# Editing an antibody Fv against the helicase RuvB

The target was bacterial Holliday junction ATP-dependent DNA helicase RuvB (residues unprefixed): MDRKVLKLILESYGGGPVGIESLAASLNEEVDTIADTVEPYLLKAGYLKRTPRGRTATKLAFDHFNVKYTKEKQEELF

The starting Fv (heavy chain H:, light chain L:, each numbered sequentially) was: VH: EVQLQQSGPELEKPGASVKISCMASGYTFTRYNMNWVKQSNGKSLEWIGNISPLMGTARYNQKFKDKATLTVDKSSSTAYMQLKSLTSEDSAVYYCARRGQGGDAPFGLDYWGQGTSVTVSS VL: DIVMTQSPATLSVTPGDRVSLSCRASQSIRKLLHWYQQKSHESPRLLIKYASSSGIPSRFSGSGSGSDFTLSINSVEPEDVGVYYCQNGNPLRSTFGSGTKLEIK

Co-folded model of the target and the binder:
Amino acid sequence: MDRKVLKLILESYGGGPVGIESLAASLNEEVDTIADTVEPYLLKAGYLKRTPRGRTATKLAFDHFNVKYTKEKQEELF
Amino acid sequence: EVQLQQSGPELEKPGASVKISCMASGYTFTRYNMNWVKQSNGKSLEWIGNISPLMGTARYNQKFKDKATLTVDKSSSTAYMQLKSLTSEDSAVYYCARRGQGGDAPFGLDYWGQGTSVTVSS
Amino acid sequence: DIVMTQSPATLSVTPGDRVSLSCRASQSIRKLLHWYQQKSHESPRLLIKYASSSGIPSRFSGSGSGSDFTLSINSVEPEDVGVYYCQNGNPLRSTFGSGTKLEIK
């Protein structure tokens, strides 16, 4: 489940940000399953972070899947 | 502004291949999945598949798995769809469409290309 | 695959009418449903996201969850002529309905 959720964020949501309801719906899982069992581990392990706009994969997550981490140009301008 | 500019109309013979391009501008290409949709005359829309520009991985509708190949070129912010072994049933308008994303709710296909007409003649 | 069934296939109305378009999923898709409008000679346009957002213009609204969804137009305008599609928006495997054609009587 943990790797599946993280891969979904990268593949289908561009690394985030993405809301918990979107993740649950995409996987056909309950929000509580992700929020209570999956998300706490990913946050503690440093693969995810919470932002005001939702969950975002970290550089560690990108490295785990051998994907180049690049900050968004628009975010750099802010 | 977000724009998806597709390549022009294609007229091909049965058995040929065609590669349709979709050039994206006005947003960060790697943050949004690109979807491809087929529309035959008088028929509903069919989802062909999507591709993650970030990871280079594609997903396909099983119906199109042996027909279509999705790729991206991140350096030019361009998505491609190749259709092989063309038949008259492949004659349609093909759209690229960006899947919106962001925090709270899943977005649908929020920006669409203008469509590329493919005609397969005998 | 989740089959999306739209009804009616064609809806003929008078301007000012309140109308409802139905979309039913063969399995629950929760609220992961989007509506599109396609006018003649145009690309589809995202109209309603996540089942129940307000559309633009605001006379369009969506409702429903699970497997039964409705697109409502509270006062049809002549410019609303076109085909309306629902979509199971699951990024892992998406499907579209067959469409409802809206026309002015």
């Amino acid at each position: 489940m943990d790797r599946k959720v993280l891969k979904l964020i990268l593949e289908s949501y561009g690394g985030g940000p993405v809301g918990i309801e979107s993740l649950a719906a995409s996987l056909n899982e309950e929000v509580d399953t992700i929020a209570d069992t999956v998300e706490p581990y990913l946050l503690k392990a440093g693969y995810l972070k919470r932002t005001p706009r939702g969950r975002t994969a970290t550089k560690l997550a990108f490295d785990h899947f051998n994907v180049k981490y690049t900050k968004e140009k628009q975010e750099e301008l802010f | 502004e977000v724009q998806l500019q597709q390549s022009g109309p294609e007229l091909e013979k049965p058995g040929a291949s065609v590669k349709i391009s979709c050039m994206a501008s006005g947003y960060t290409f790697t943050r949004y999945n690109m979807n491809w949709v087929k529309q035959s005359n008088g028929k509903s829309l069919e989802w062909i598949g999507n591709i993650s520009p970030l990871m280079g991985t594609a997903r396909y509708n099983q119906k199109f798995k042996d027909k279509a190949t999705l790729t991206v070129d991140k350096s030019s912010s361009t998505a491609y769809m190749q259709l092989k072994s063309l038949t008259s049933e492949d004659s349609a308008v093909y759209y690229c469409a960006r899947r919106g994303q962001g925090g709270d709710a899943p977005f649908g296909l929020d920006y669409w290309g203008q469509g590329t007409s493919v005609t397969v003649s005998s | 695959d989740i089959v999306m069934t739209q009804s009616p296939a064609t809806l003929s109305v008078t301007p000012g009418d309140r109308v409802s378009l139905s979309c039913r999923a063969s399995q629950s898709i929760r609220k992961l449903l989007h509506w599109y409008q396609q006018k003649s000679h145009e690309s589809p346009r995202l109209l309603i996201k996540y089942a129940s957002s307000s559309g633009i213009p605001s006379r369009f609204s969506g409702s429903g969850s699970g497997s039964d969804f409705t697109l409502s137009i509270n006062s049809v305008e002549p410019e609303d002529v076109g085909v309306y599609y629902c979509q199971n928006g699951n990024p892992l495997r998406s499907t579209f309905g067959s469409g409802t054609k809206l026309e002015i009587k």

All structures and binding changes here were computed, not measured.

## Step 1: H:L54Y and L:Y50R

This pair was predicted to bind about as well as the starting design, which remained the parent. H:L54 had nestled against L10, G14, F62 and V67, whereas tyrosine kept only F62. L:R50 lost the tyrosine's hydrogen bond to E21 and formed no salt bridge. The contacts did not explain why these losses were tolerated.

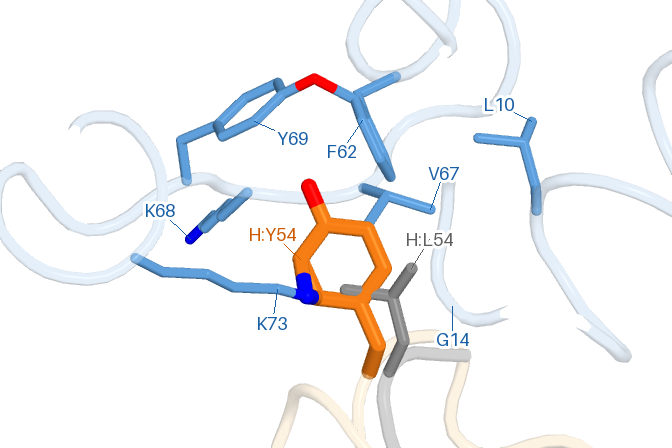
H:L54Y near L10, G14, F62 and V67, with the old side chain gray, the new one orange and target residues blue. Dashes in these pictures mark polar contacts in a single prediction; the text follows the consensus of the predictions, so the two can differ.

## Step 2: H:P106S and L:P91V

The calculation favored these edits, and both entered the parent. L:V91 still lay against S12 but traded S26 for Y13, whose ring plausibly suited a branched hydrophobic neighbor. H:S106 made no lasting contact where proline had grazed S22. Farther away, H:R31 gained hydrogen bonds to the G14 and T70 backbones, and H:Y32 gained one to E72. Removing the prolines may have let the loops settle differently.

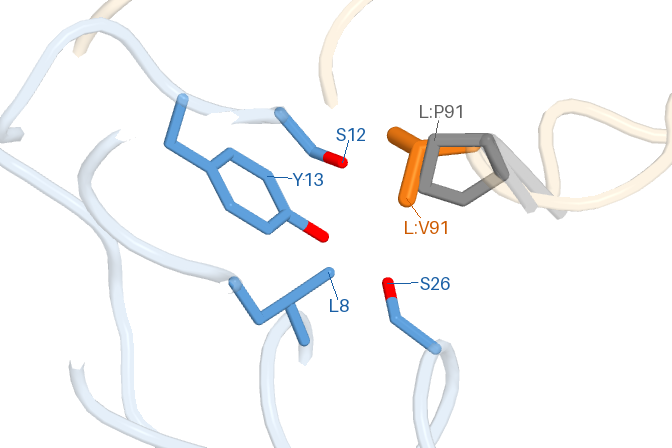
L:P91V beside S12, Y13 and S26.

## Step 3: H:S52R, H:Q101E, H:S106G and L:L32Y

This variant was expected to be a much weaker binder and could not be placed reliably on the target. In the parent, H:S52 and H:Q101 hydrogen-bonded to the backbones of E11 and Y13, respectively, and L:L32 rested on A25. Arginine may have been too large for the serine's place, though no edit was tested alone.

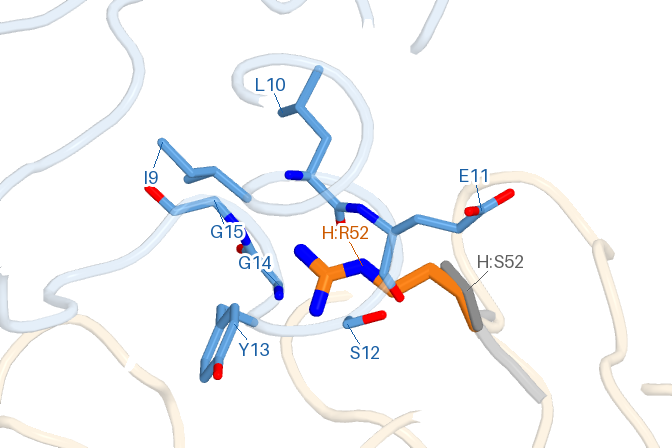
H:S52R laid onto the parent's pose, near L10, E11 and S12.

## Step 4: H:R59V, H:Q101L, H:S106T and L:L32P

The calculation disfavored this set. H:V59 gave up the salt bridge to E11, H:L101 lost the hydrogen bond to the Y13 backbone, and L:P32 no longer leaned on A25. The pose shifted, and a few new contacts apparently could not offset replacing two polar partners with hydrocarbon.

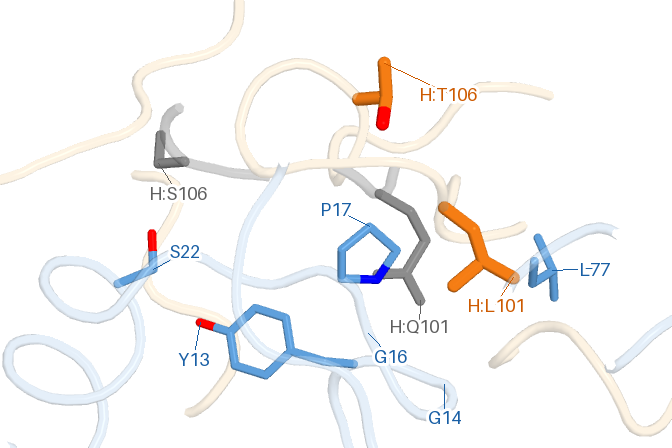
H:Q101L and H:S106T with Y13, G14, P17 and S22.

## Step 5: H:G26S, H:G102I, H:F107W and L:L92Y

Predicted binding was worse with these edits. H:F107 had sat against Y13, V18 and S22, but tryptophan found no stable contact, perhaps because its larger ring did not fit. L:Y92 gained packing with L8 and S26, while H:Y32 let go of E72 and H:R31 lost its bond to T70.

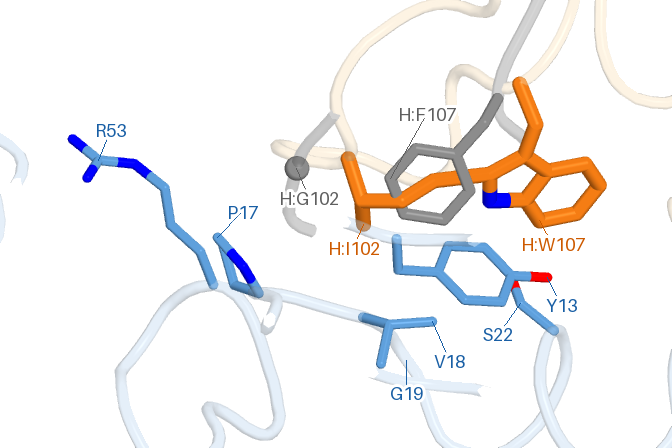
H:F107W and H:G102I with Y13, V18, S22 and R53.

## Step 6: H:L54K, H:G103R, H:F107E and L:L32E

This design was predicted to bind far worse. It adopted a different pose, with H:K54 beside N28, E29 and E30 instead of the hydrophobic L10, F62 and V67. The backbone hydrogen bonds from H:G103 to G19 and R53 vanished, H:E107 held nothing, and L:E32 landed near the like-charged E11. Charges probably suited these formerly nonpolar or close-fitting positions poorly.

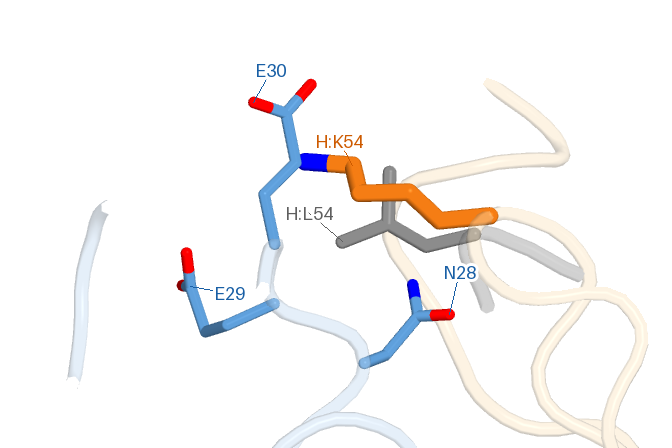
H:L54K near N28, E29 and E30, with the parent laid onto the new pose.

## Step 7: H:N33K and L:L32R

The pair was strongly disfavored by the calculation, and no dependable complex emerged. H:N33 had hydrogen-bonded to the E11 backbone, and L:L32 had covered A25. Long, positively charged side chains may have crowded these short-range contacts.

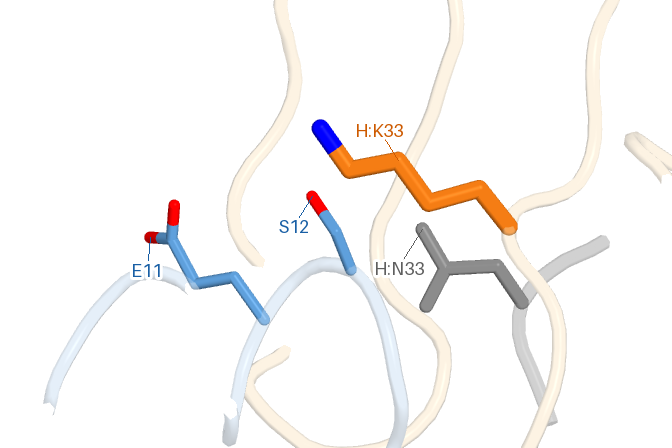
H:N33K beside E11 and S12.

## Step 8: H:R31Q, H:Q101L, H:G102K and L:L92R

A much weaker binder was expected from this combination. H:R31 had hydrogen-bonded to the backbones of G14, G16 and T70, a job suited to arginine's several donors; glutamine merely rested on Q74. H:L101 still touched Y13 but lost the hydrogen bond. L:R92 bonded to the S26 backbone, although it also brought positive charge close to K4.

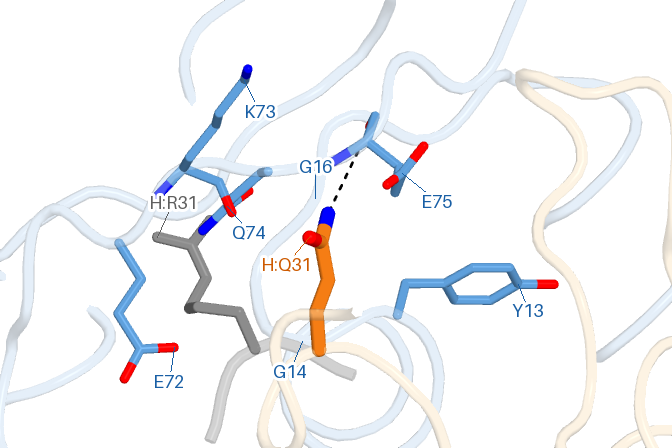
H:R31Q with G14, G16, E72 and Q74.

## Step 9: H:Y32H and H:R99Q

This variant was predicted to bind better and became the parent. Both smaller side chains kept their hydrogen bonds, H:H32 to E72 and H:Q99 to the S12 backbone, while shedding packing against E72 and Y13. H:Q101 settled onto G16 and P17, and L:R30 gained a salt bridge to E21, although some packing elsewhere was lost. Less bulk may have helped the neighbors seat themselves.

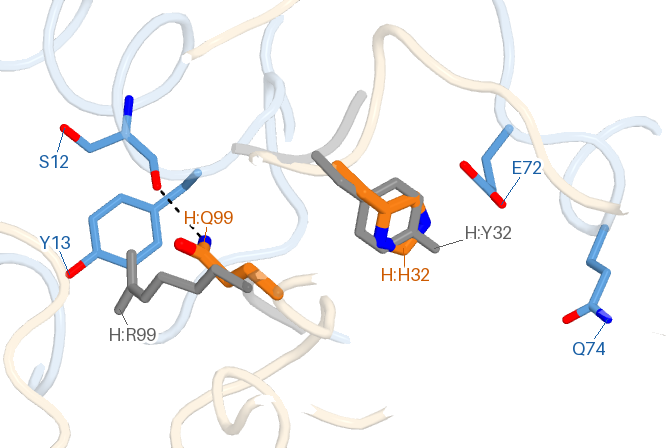
H:Y32H and H:R99Q with S12, Y13 and E72.

## Step 10: H:N33Y, H:M55W, H:D104Q and L:R30L

The calculation heavily disfavored these edits and gave no trustworthy pose. In the parent, H:D104 hydrogen-bonded to the E21 and S22 backbones near the start of a helix, a classic role for aspartate. L:R30 paired with E21, which leucine could not do. Large rings at H:33 and H:55 may also have crowded E11.

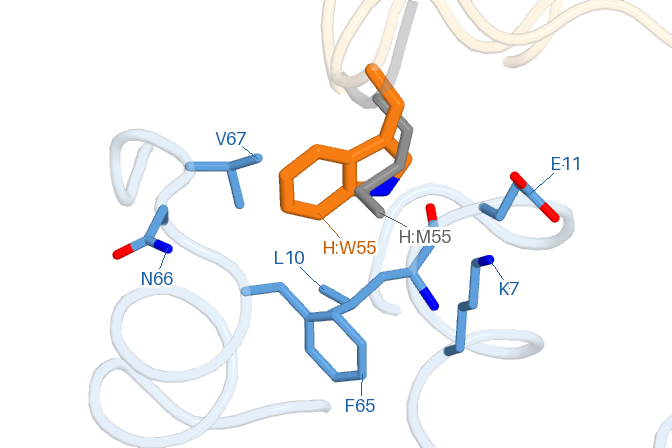
H:M55W laid onto the parent's pose, near L10, E11 and F65.

## Step 11: H:L54W and H:Q99S

Far worse binding was predicted, with the Fv's placement uncertain. H:L54 had fitted against L10, F62 and V67, and H:Q99 had reached the S12 backbone. Tryptophan may have been too bulky, serine too short, or both.

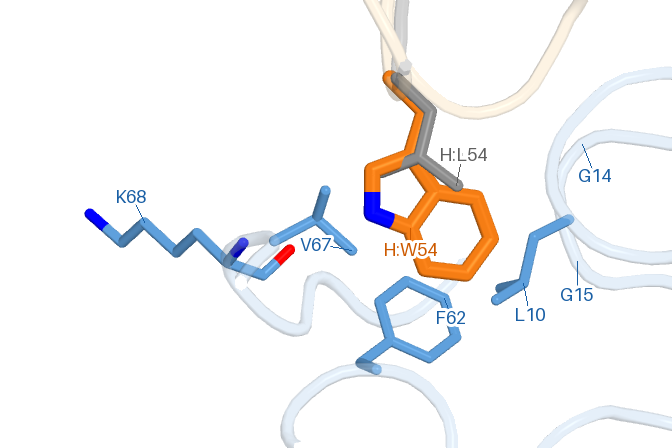
H:L54W laid onto the parent's pose, near L10, F62 and V67.

## Step 12: H:T28K and L:L92Y

This design was expected to be a weaker binder. Both edits added contacts: H:K28 formed a salt bridge to E76 where threonine had only skimmed T70 to K73, and L:Y92 reached L27 as well as L8 and S26. However, H:H32 lost its bond to E72 and H:D104 lost its hold on E21. The new contacts may have cost more valuable existing ones.

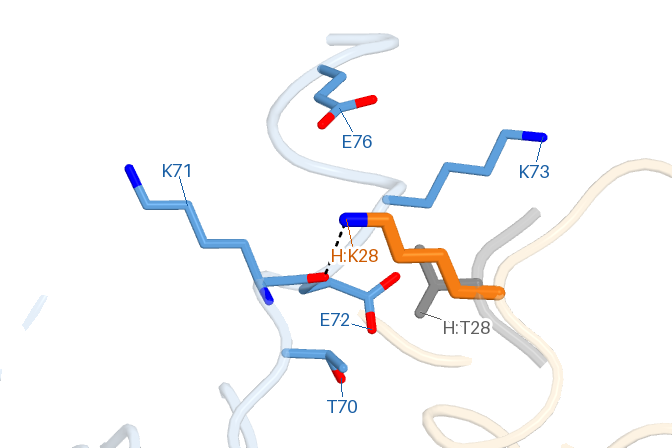
H:T28K with T70, K73 and E76.

## Step 13: H:Y27V, H:H32V, H:G102P and L:L92F

These edits were strongly disfavored by the calculation. H:V32 lost the hydrogen bond to E72. Proline, which lacks a backbone NH, replaced the backbone bond between H:G102 and P17 with packing against G16. H:R31 and H:Q101 also lost bonds to the target backbone, suggesting wider disruption. L:F92 simply kept the leucine's partners.

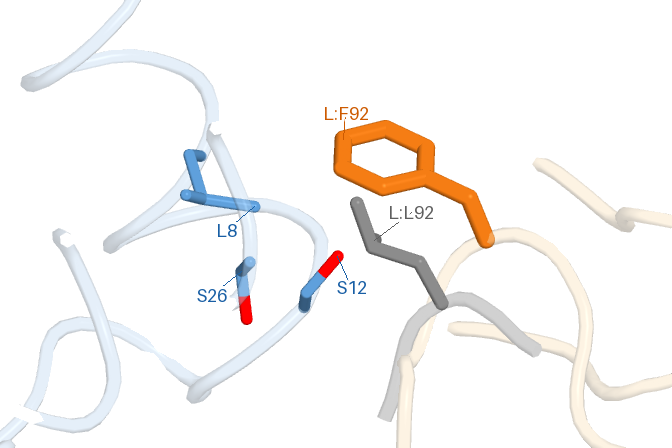
L:L92F beside L8, S12 and S26.

## Step 14: H:S52N and H:Q101N

The pair was predicted to bind much worse. H:N52 gained hydrogen bonds to the L10 and E11 backbones, but H:N101 lost the glutamine's contacts with Y13, G16, P17 and R53. H:R31 also lost its backbone partners. Being one methylene shorter, asparagine probably could not reach, though H:S52N may have contributed.

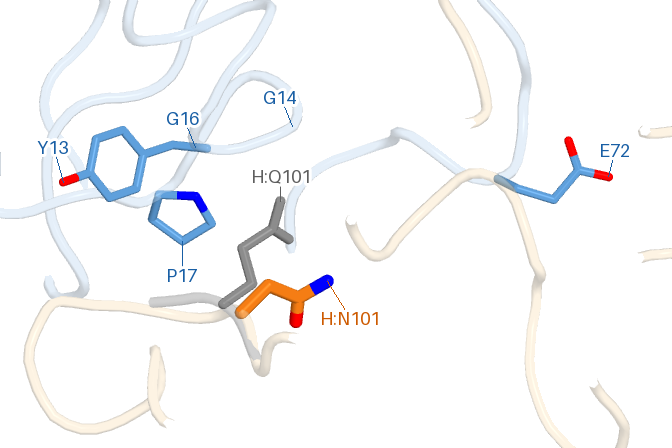
H:Q101N with Y13, G16 and P17.

## Step 15: H:R31N, H:D104L, L:Y50H and L:V91W

The result was expected to be a far weaker binder, and its pose was unresolved. The edits removed both the arginine that bonded to G14, G16 and T70 and the aspartate that held E21 and S22, which likely mattered. Tryptophan may also have overfilled the place of L:V91 against Y13.

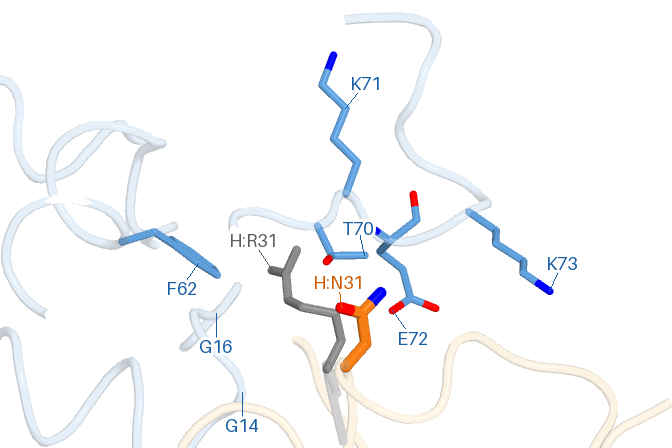
H:R31N laid onto the parent's pose, near G14, G16, T70 and E72.

## Step 16: H:M55F, H:F107G, H:L109M and L:N90D

The calculation favored this set, and all four edits were carried forward. H:F55 kept the methionine's contacts with L10, E11 and F65 and added V67, plausibly filling that largely hydrophobic patch better. L:D90 turned a glancing contact with S26 into a hydrogen bond. H:G107 gave up packing against Y13 and V18, but H:S106 now lay against Y13 and bonded to the P17 backbone, perhaps using the freed space or flexibility. H:M109, like the leucine, had no persistent target contact.

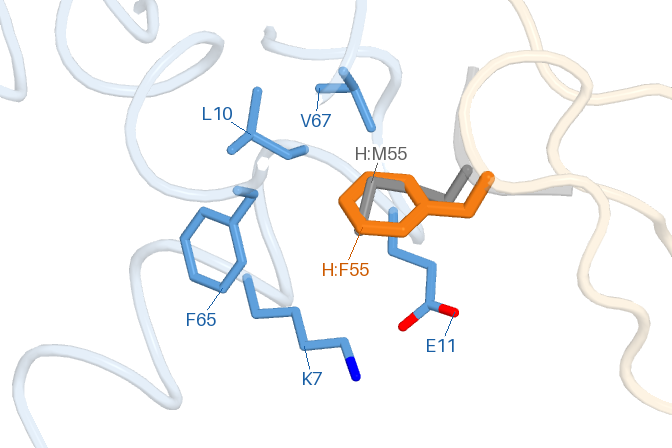
H:M55F with L10, E11, F65 and V67.

## Step 17: H:R31T, H:F55L, H:Q99F and L:R30S

Predicted binding fell sharply, and no reliable pose was found. The edits removed the side chains behind the H:R31 network, the H:Q99 bond to S12 and the L:R30 salt bridge to E21. With so many polar contacts at stake, the effect of the smaller H:L55 could not be separated.

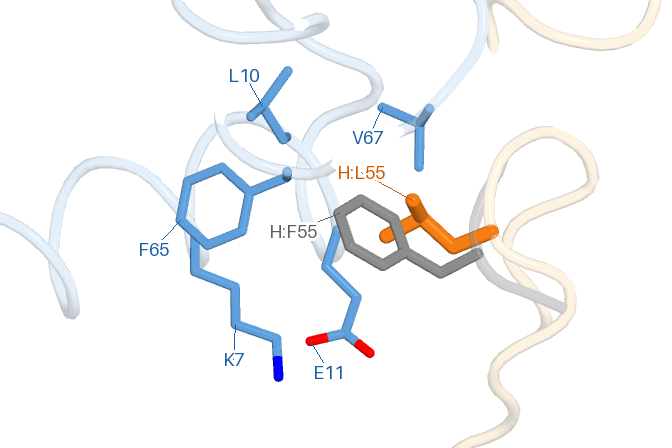
H:F55L laid onto the parent's pose, near L10, F65 and V67.

## Step 18: H:F55Y and L:D90T

This variant was predicted to bind far worse and could not be positioned with confidence. Tyrosine may have pushed a hydroxyl into the nonpolar surface of L10, F65 and V67, while threonine may have missed the aspartate's hydrogen bond to S26.

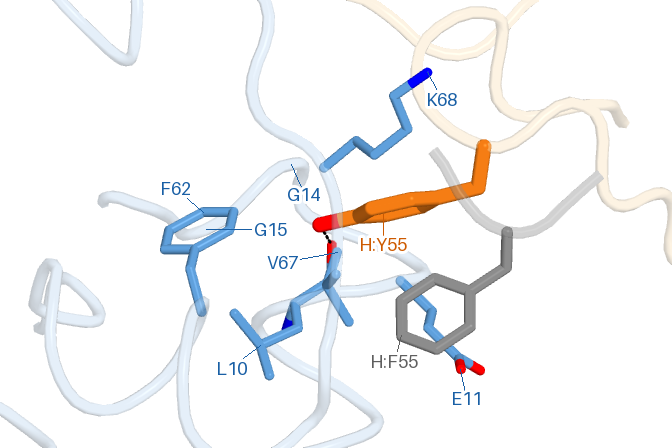
H:F55Y with L10, E11, F62 and V67.

## The best design and what the predictions favor

The design from step 16 was the best overall, with a confidently modelled interface, and was predicted to bind far better than the start. It carried H:Y32H, H:M55F, H:R99Q, H:P106S, H:F107G, H:L109M, L:N90D and L:P91V.

Its sequence was: VH: EVQLQQSGPELEKPGASVKISCMASGYTFTRHNMNWVKQSNGKSLEWIGNISPLFGTARYNQKFKDKATLTVDKSSSTAYMQLKSLTSEDSAVYYCARQGQGGDASGGMDYWGQGTSVTVSS VL: DIVMTQSPATLSVTPGDRVSLSCRASQSIRKLLHWYQQKSHESPRLLIKYASSSGIPSRFSGSGSGSDFTLSINSVEPEDVGVYYCQNGDVLRSTFGSGTKLEIK

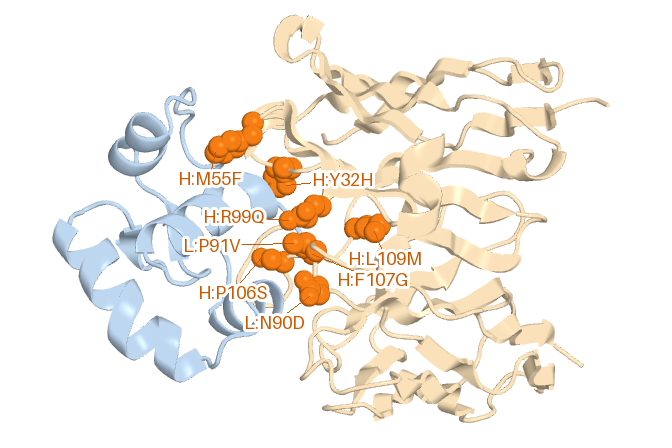
The final complex, with the target pale blue, the binder pale orange and the edited side chains as orange spheres.

Because edits always came in groups, preferences at single positions remained inferences. Above all, the predictions favored hydrogen bonds to the target's backbone: arginine at H:31, small polar residues at H:33 and H:52, glutamines at H:99 and H:101, glycines at H:102 and H:103, aspartate at H:104 and serine at H:106.

They also favored fitted hydrophobic packing, with H:L54 and H:F55 covering L10, F62, F65 and V67, L:V91 on Y13, and L:L92 on L8. L:R30 and L:D90 supplied polar partners for E21 and S26.

The calculation disfavored sets that put charges at hydrophobic positions, introduced tryptophan, enlarged H:33 or H:52, or replaced H:R31, H:Q101 or H:D104. Extra contacts did not improve predicted binding when they came at the expense of the backbone hydrogen-bond network.